Interviewer: What surface does this 92-residue minibinder cover on its target, a DUF2188 domain-containing protein from Pseudoalteromonas?

The target sequence is: MSDKFVVFDEEDVWGCGDTEAEALEEAKTWYENADNNFEINYSNGNLVLASCNEDLVTFIERNSGNGVRLTKNKQGEAIMLSEINKDVRH

The starting binder is: SEFEENLSPEELEELRKMKLIARFIERAKNMARLFGYEYAEKHGLPVEVAERIIDAVEEKIEEILKNNDDLDEIIQELANLLVILRRLRKAQ

Modelled complex:
């Protein structure tokens, strides 16, 4: 099973790809067209690169990355932010 | 993949750009559908309004593909369309 990669900030997923480079290129291309500074936001941690399973990427794409909130777990994987809270809340 | 391993550097670059274009087209179509139905529902408008919004975005995608010969130009125009669609959805 191959892993995918995503680039996301607090509110949105900006890029997805089969490689880190593909995800970063997608994100940079439209993030900068939105009058944002990619270099600054990536270096300060506002934009996060993480591995991501294929099922989650499918969900992200169905929602166009807009408003899909992710976080990076200890293993370096992107997961839904709601999954972290769900596990804690019972 | 083994197919990609047999490509020249120039062919690999073109494949990369075509993949990005396909991804941007898919994302723009999904945004248009989400925005169109969200807009019609929020404003109590008939589903035909959502369909017109979707068609307008698909026509814009087709225009971008037809009016630009350079893959880099197509990528830039699609990225701009994605920004517009994101801004429209956020303004809801």
């Amino acid at each position: 099973m191959s892993d995918k990669f995503v680039v996301f900030d607090e509110e949105d997923v900006w890029g997805c790809g089969d490689t880190e480079a593909e995800a970063l290129e997608e994100a940079k291309t439209w993030y900068e067209n939105a009058d944002n500074n990619f270099e600054i936001n990536y270096s300060n941690g506002n934009l996060v690169l993480a591995s991501c399973n294929e099922d989650l990427v499918t969900f992200i794409e169905r929602n166009s990355g807009n408003g899909v909130r992710l976080t990076k777990n200890k293993q370096g994987e992107a997961i839904m932010l709601s999954e972290i809270n769900k596990d804690v809340r019972h | 993949s083994e197919f990609e391993e047999n490509l020249s550097p120039e062919e690999l670059e073109e494949l990369r750009k075509m993949k990005l274009i396909a991804r941007f087209i898919e994302r723009a179509k999904n945004m248009a559908r989400l925005f169109g139905y969200e807009y019609a529902e929020k404003h109590g408008l008939p589903v035909e309004v959502a369909e017109r919004i979707i068609d307008a975005v698909e026509e814009k995608i087709e225009e971008i593909l037809k009016n630009n010969d350079d893959l880099d130009e197509i990528i830039q125009e699609l990225a701009n369309l994605l920004v517009i669609l994101r801004r429209l959805r956020k303004a809801q």

Designer: A largely acidic one. Binder helices 2 and 4 lie against the target helix carrying Glu26, Trp30 and Asn33, and reach the loops around Asp12 and Ser64. Every structure and change in binding here is computed rather than measured. Each variant builds on the template, the best design so far.

Interviewer: Do leucine 20 to alanine, phenylalanine 24 to methionine and lysine 90 to arginine together strengthen the binder's hold?

Designer: No, predicted binding gets far weaker. Binder Leu20 and Phe24 originally rest against the target helix around Glu26, while Lys90 pairs with target Glu11 and Asp12. The variant cannot be placed reliably, so there are no new contacts to interpret.

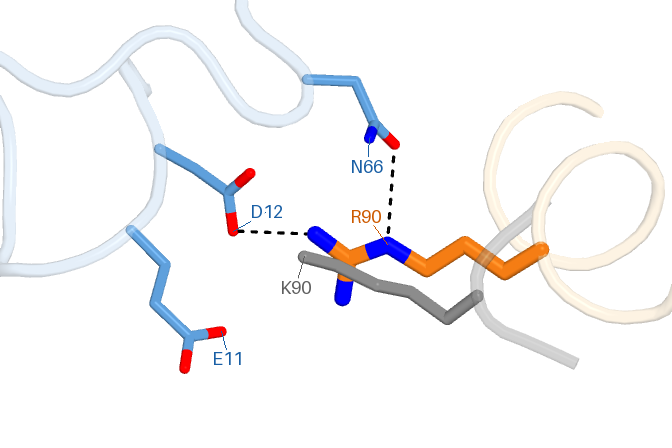
Lysine 90 to arginine, with the old side chain gray, the new one orange, and target Glu11, Asp12 and Asn66 blue. Dashes in these pictures mark polar contacts in a single prediction; the text goes by what most predictions agree on, which may be fewer bonds.

Interviewer: Is binding worse or better with arginine 16 to phenylalanine, arginine 27 to phenylalanine and isoleucine 75 to leucine?

Designer: Worse, in the prediction. Both rings find packing, but the arginines' salt bridges to target Glu25 and Glu26 disappear. Binder position 75 only grazes target Thr29 either way. Lost charge pairing is a plausible cause, though no substitution is isolated.

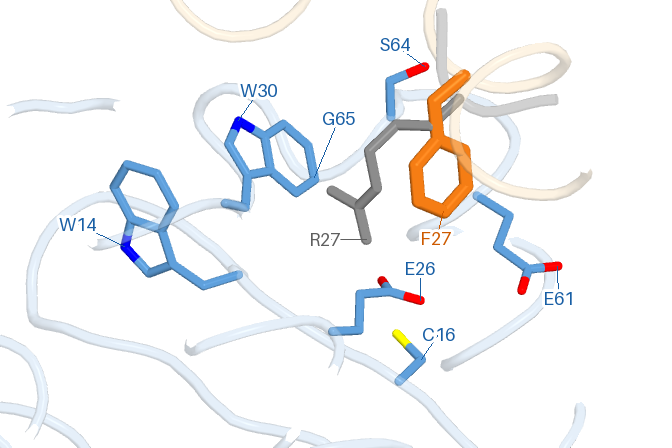
Arginine 27 to phenylalanine, among target Glu26, Trp30, Glu61 and Ser64.

Interviewer: What would you anticipate from asparagine 30 to alanine?

Designer: A predicted decline. Binder Asn30 hydrogen-bonds to the backbone of target Glu61. Alanine has no side-chain amide and hardly reaches the target, which probably explains the loss.

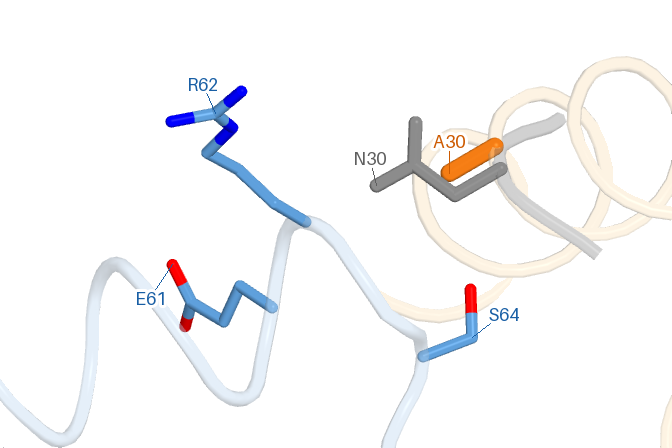
Asparagine 30 to alanine, beside target Glu61, Arg62 and Ser64.

Interviewer: I wonder whether alanine 79 to asparagine makes this a weaker binder.

Designer: Yes, far weaker, as modelled. Binder Ala79, on helix 4, nestles against target Thr29, Trp30 and Asn33. With asparagine, no dependable bound arrangement emerges. I infer that a larger, polar group does not fit there.

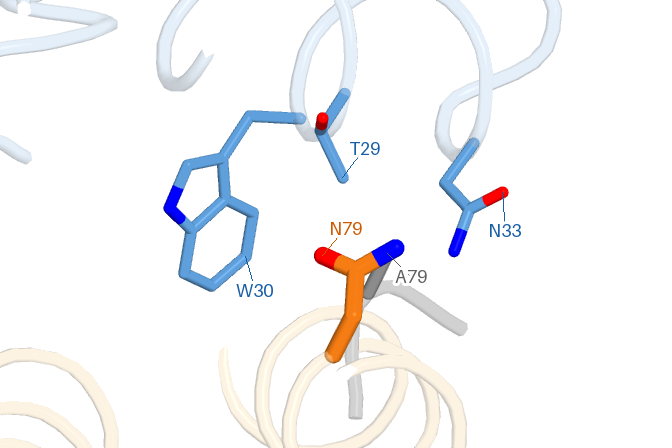
Alanine 79 to asparagine, facing target Thr29, Trp30 and Asn33.

Interviewer: How do leucine 20 to tyrosine, methionine 31 to serine and leucine 82 to methionine affect the bound state?

Designer: It is predicted to be greatly destabilised. Binder Tyr20 gains a hydrogen bond to the backbone of target Glu22, and Met82 still meets target Trp30. However, binder positions 31 and 27 both lose their packing on that tryptophan. Uncovering its ring may be costly, but the three effects cannot be separated.

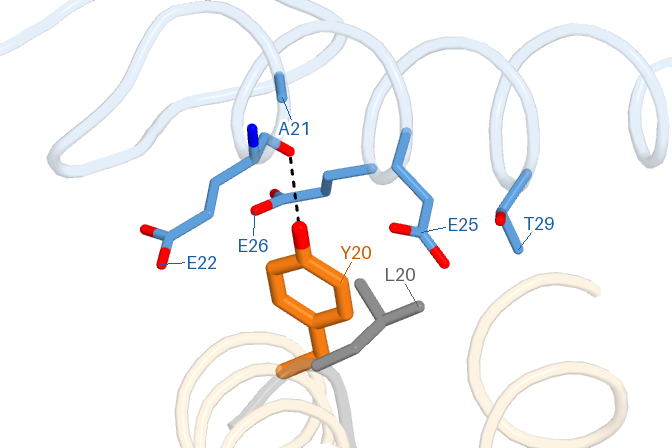
Leucine 20 to tyrosine, near target Glu22, Glu25 and Glu26.

Interviewer: Does arginine 27 to proline strengthen the hold?

Designer: No, computed binding weakens. Binder Arg27 pairs with target Glu26, leans on Trp30 and bonds to the backbones of Val13 and Ser64. Proline keeps only a main-chain hydrogen bond to target Ser64 and may also strain helix 2. Both variants lacking this arginine fare worse, suggesting that its network matters.

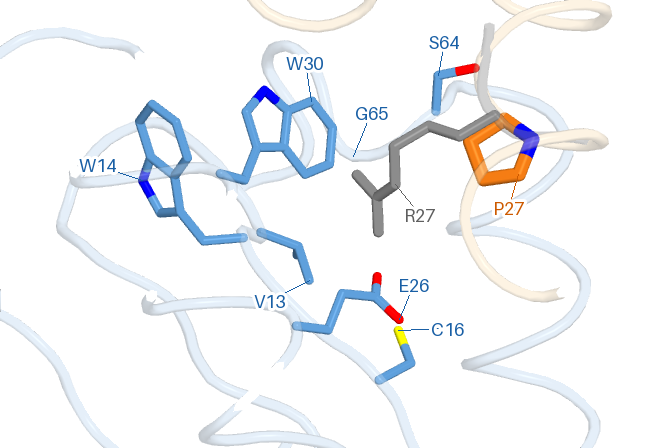
Arginine 27 to proline, among target Val13, Glu26, Trp30 and Ser64.

Interviewer: Is binding worse or better with valine 83 to leucine?

Designer: It is predicted to be worse. Binder Val83 touches target Asn33 and Ala34, whereas leucine retains only Ala34. The longer side chain seems to fit less well against the end of that target helix.

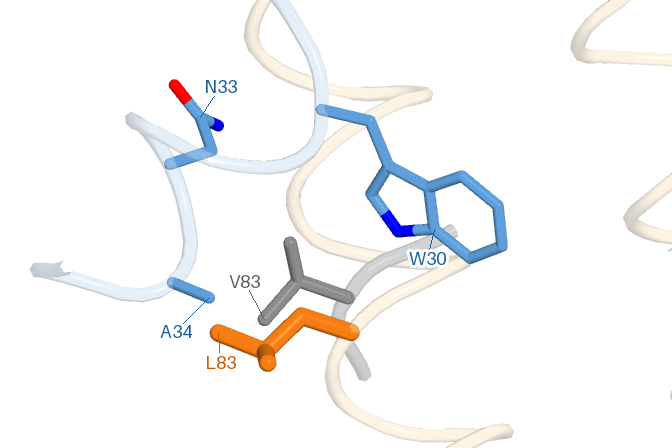
Valine 83 to leucine, beside target Trp30, Asn33 and Ala34.

Interviewer: What would you expect from arginine 89 to phenylalanine?

Designer: An improvement in predicted binding. Binder Arg89, late in helix 4, merely brushes target Asn63, Ser64 and Asn66, while phenylalanine settles against Asn66. A flat ring may suit this uncharged stretch better than a flexible charge. This variant becomes the template.

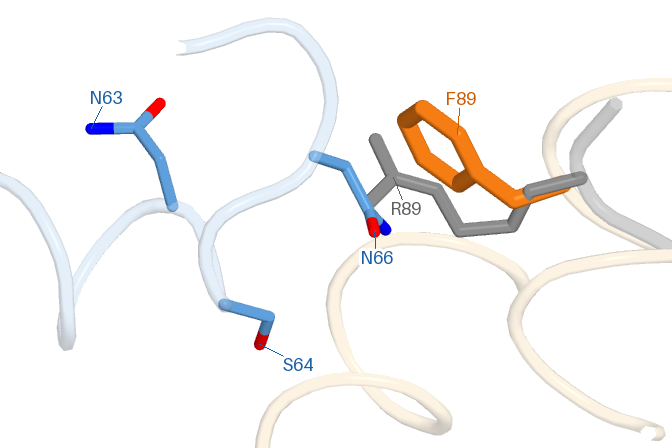
Arginine 89 to phenylalanine, near target Asn63, Ser64 and Asn66.

Interviewer: Might arginine 23 to methionine make it a weaker binder?

Designer: Not weaker, just about equivalent in the prediction. Binder Arg23 forms salt bridges with target Glu26 and Glu61 and bonds to the backbone of Cys16; methionine makes only glancing contact. The contacts do not explain why this costs so little. The template keeps arginine.

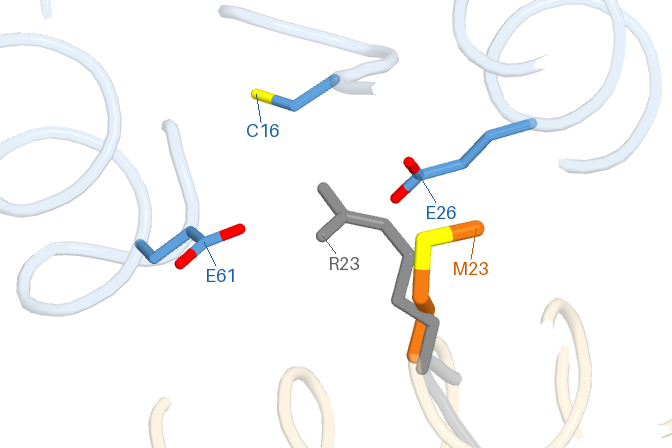
Arginine 23 to methionine, facing target Cys16, Glu26 and Glu61.

Interviewer: How would you characterise the impact of valine 83 to threonine on the bound state?

Designer: The modelled bound state is stabilised. Threonine has roughly valine's shape and keeps the contact with target Ala34, while its hydroxyl hydrogen-bonds to Trp30. Nearby, binder Gln76 gains a backbone hydrogen bond to target Asn33, and binder Arg86 a salt bridge to target Asp12. Given the leucine result, compactness with a polar group seems favored. Thr83 joins the template.

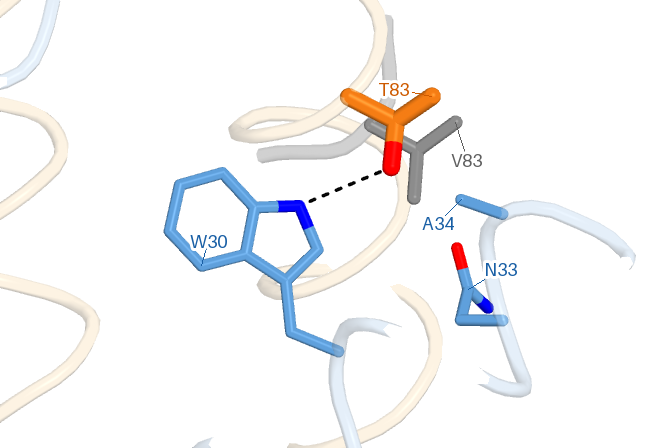
Valine 83 to threonine, beside target Trp30, Asn33 and Ala34.

Interviewer: Do glutamate 26 to arginine, leucine 34 to asparagine and lysine 66 to glutamate strengthen the binder's hold?

Designer: Yes, predicted binding strengthens. Binder position 26, previously without a steady partner, now pairs with target Glu61. Binder Asn34 trades leucine's packing on target Arg62 and Asn63 for hydrogen bonds to the backbones of Arg62 and Ser64. Binder position 66, on helix 3, makes no lasting contact either way. None can take sole credit, and all three enter the template.

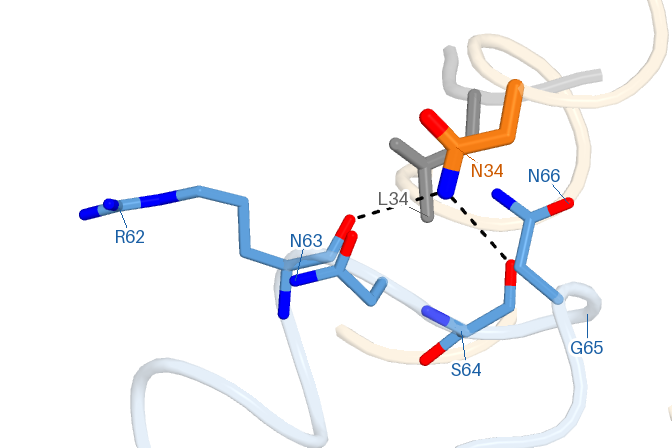
Leucine 34 to asparagine, alongside target Arg62, Asn63 and Ser64.

Interviewer: Is binding worse or better with arginine 87 to histidine?

Designer: Neither; the prediction is about unchanged. Binder Arg87 pairs with target Asp35, and histidine finds no steady partner. That salt bridge may contribute little, as is common where water competes. Arginine stays.

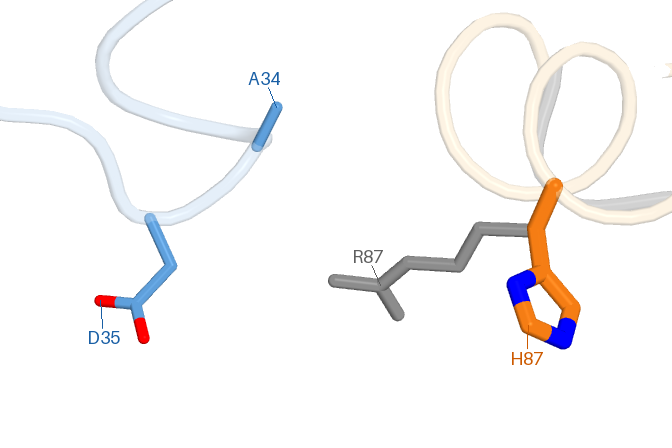
Arginine 87 to histidine, near target Ala34 and Asp35.

Interviewer: What outcome would you anticipate for asparagine 34 to methionine?

Designer: A decline in computed binding. Methionine rests on target Asn63 but cannot replace asparagine's hydrogen bonds to the backbones of target Arg62 and Ser64. Binder Phe24 also loses contact with target Trp30. This suggests that position 34 benefits more from hydrogen bonding than from hydrophobic bulk.

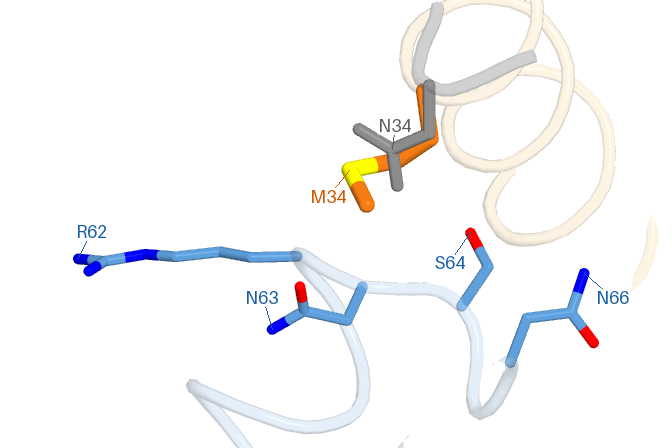
Asparagine 34 to methionine, alongside target Arg62, Asn63 and Ser64.

Interviewer: Would leucine 82 to phenylalanine, arginine 86 to proline and phenylalanine 89 to leucine make a weaker binder?

Designer: Yes, it is predicted to be far weaker. Binder Phe82 still meets target Trp30, but proline gives up the arginine's salt bridges to target Glu11 and Asp12 and its packing on Trp14 and Trp30. Binder Leu89 loses the target loop, and Thr83 its bond to target Trp30. Proline may also distort helix 4, although the blame cannot be apportioned.

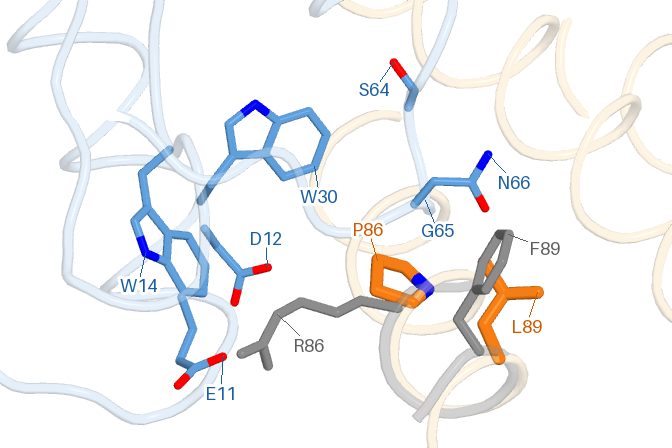
Arginine 86 to proline and phenylalanine 89 to leucine, with target Glu11, Asp12, Trp14, Trp30 and Asn66.

Interviewer: What does arginine 87 to glutamate do to the bound state?

Designer: It is essentially unaltered, as modelled. The bridge to target Asp35 goes, as does the one from binder Lys90 to target Asp12. Tolerance of both histidine and a reversed charge suggests that position 87 is permissive. The template stays as it is.

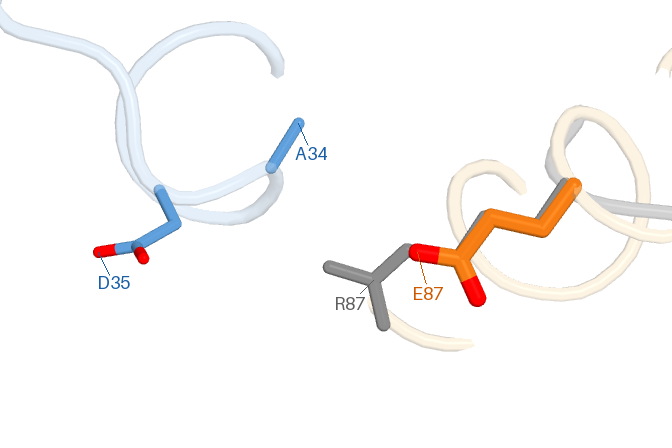
Arginine 87 to glutamate, near target Ala34 and Asp35.

Interviewer: Does asparagine 80 to threonine strengthen the hold?

Designer: No, predicted binding stays roughly level. Binder position 80 keeps its backbone hydrogen bond to target Asn33 and adds a side-chain bond, and binder Gln76 gains one too. These may only repay the cost of displacing water. The substitution is not carried forward.

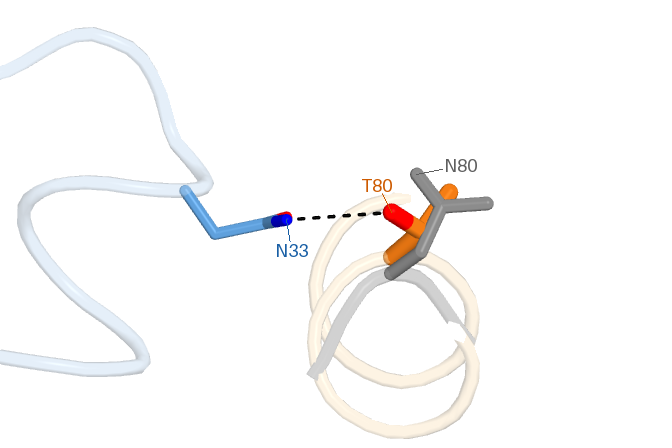
Asparagine 80 to threonine, beside target Asn33.

Interviewer: Which design is best overall?

Designer: The one combining glutamate 26 to arginine, leucine 34 to asparagine, lysine 66 to glutamate, valine 83 to threonine and arginine 89 to phenylalanine. Its predicted binding is far better than the starting design's, and its interface is confidently modelled.

Its sequence is: SEFEENLSPEELEELRKMKLIARFIRRAKNMARNFGYEYAEKHGLPVEVAERIIDAVEEKIEEILENNDDLDEIIQELANLLTILRRLFKAQ

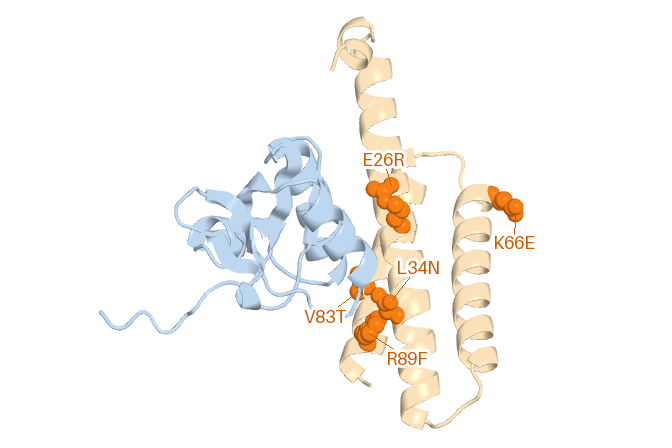
The whole final complex, with the target pale blue, the binder pale orange and side chains that differ from the start as orange spheres.

Interviewer: What does this target want from a binder?

Designer: The predictions favor hydrophobic cover for target Trp30, supplied by binder Phe24, Met31 and Leu82, with a small alanine at 79 and a compact, hydrogen-bonding threonine at 83. Around that core, binder Arg27 and Arg86 combine packing with salt bridges to the target's acids. Charges do not all count equally, since binder Arg23 and Arg87 can each be replaced with little predicted effect.

Along the target stretch from Glu61 to Asn66, the predictions favor binder asparagines at 30 and 34 to bond to the backbone, a phenylalanine at 89 to lie against the loop, and possibly an arginine at 26. They argue against larger side chains at binder positions 79 and 83, nonpolar replacements for those asparagines, and prolines in place of the arginines at 27 and 86.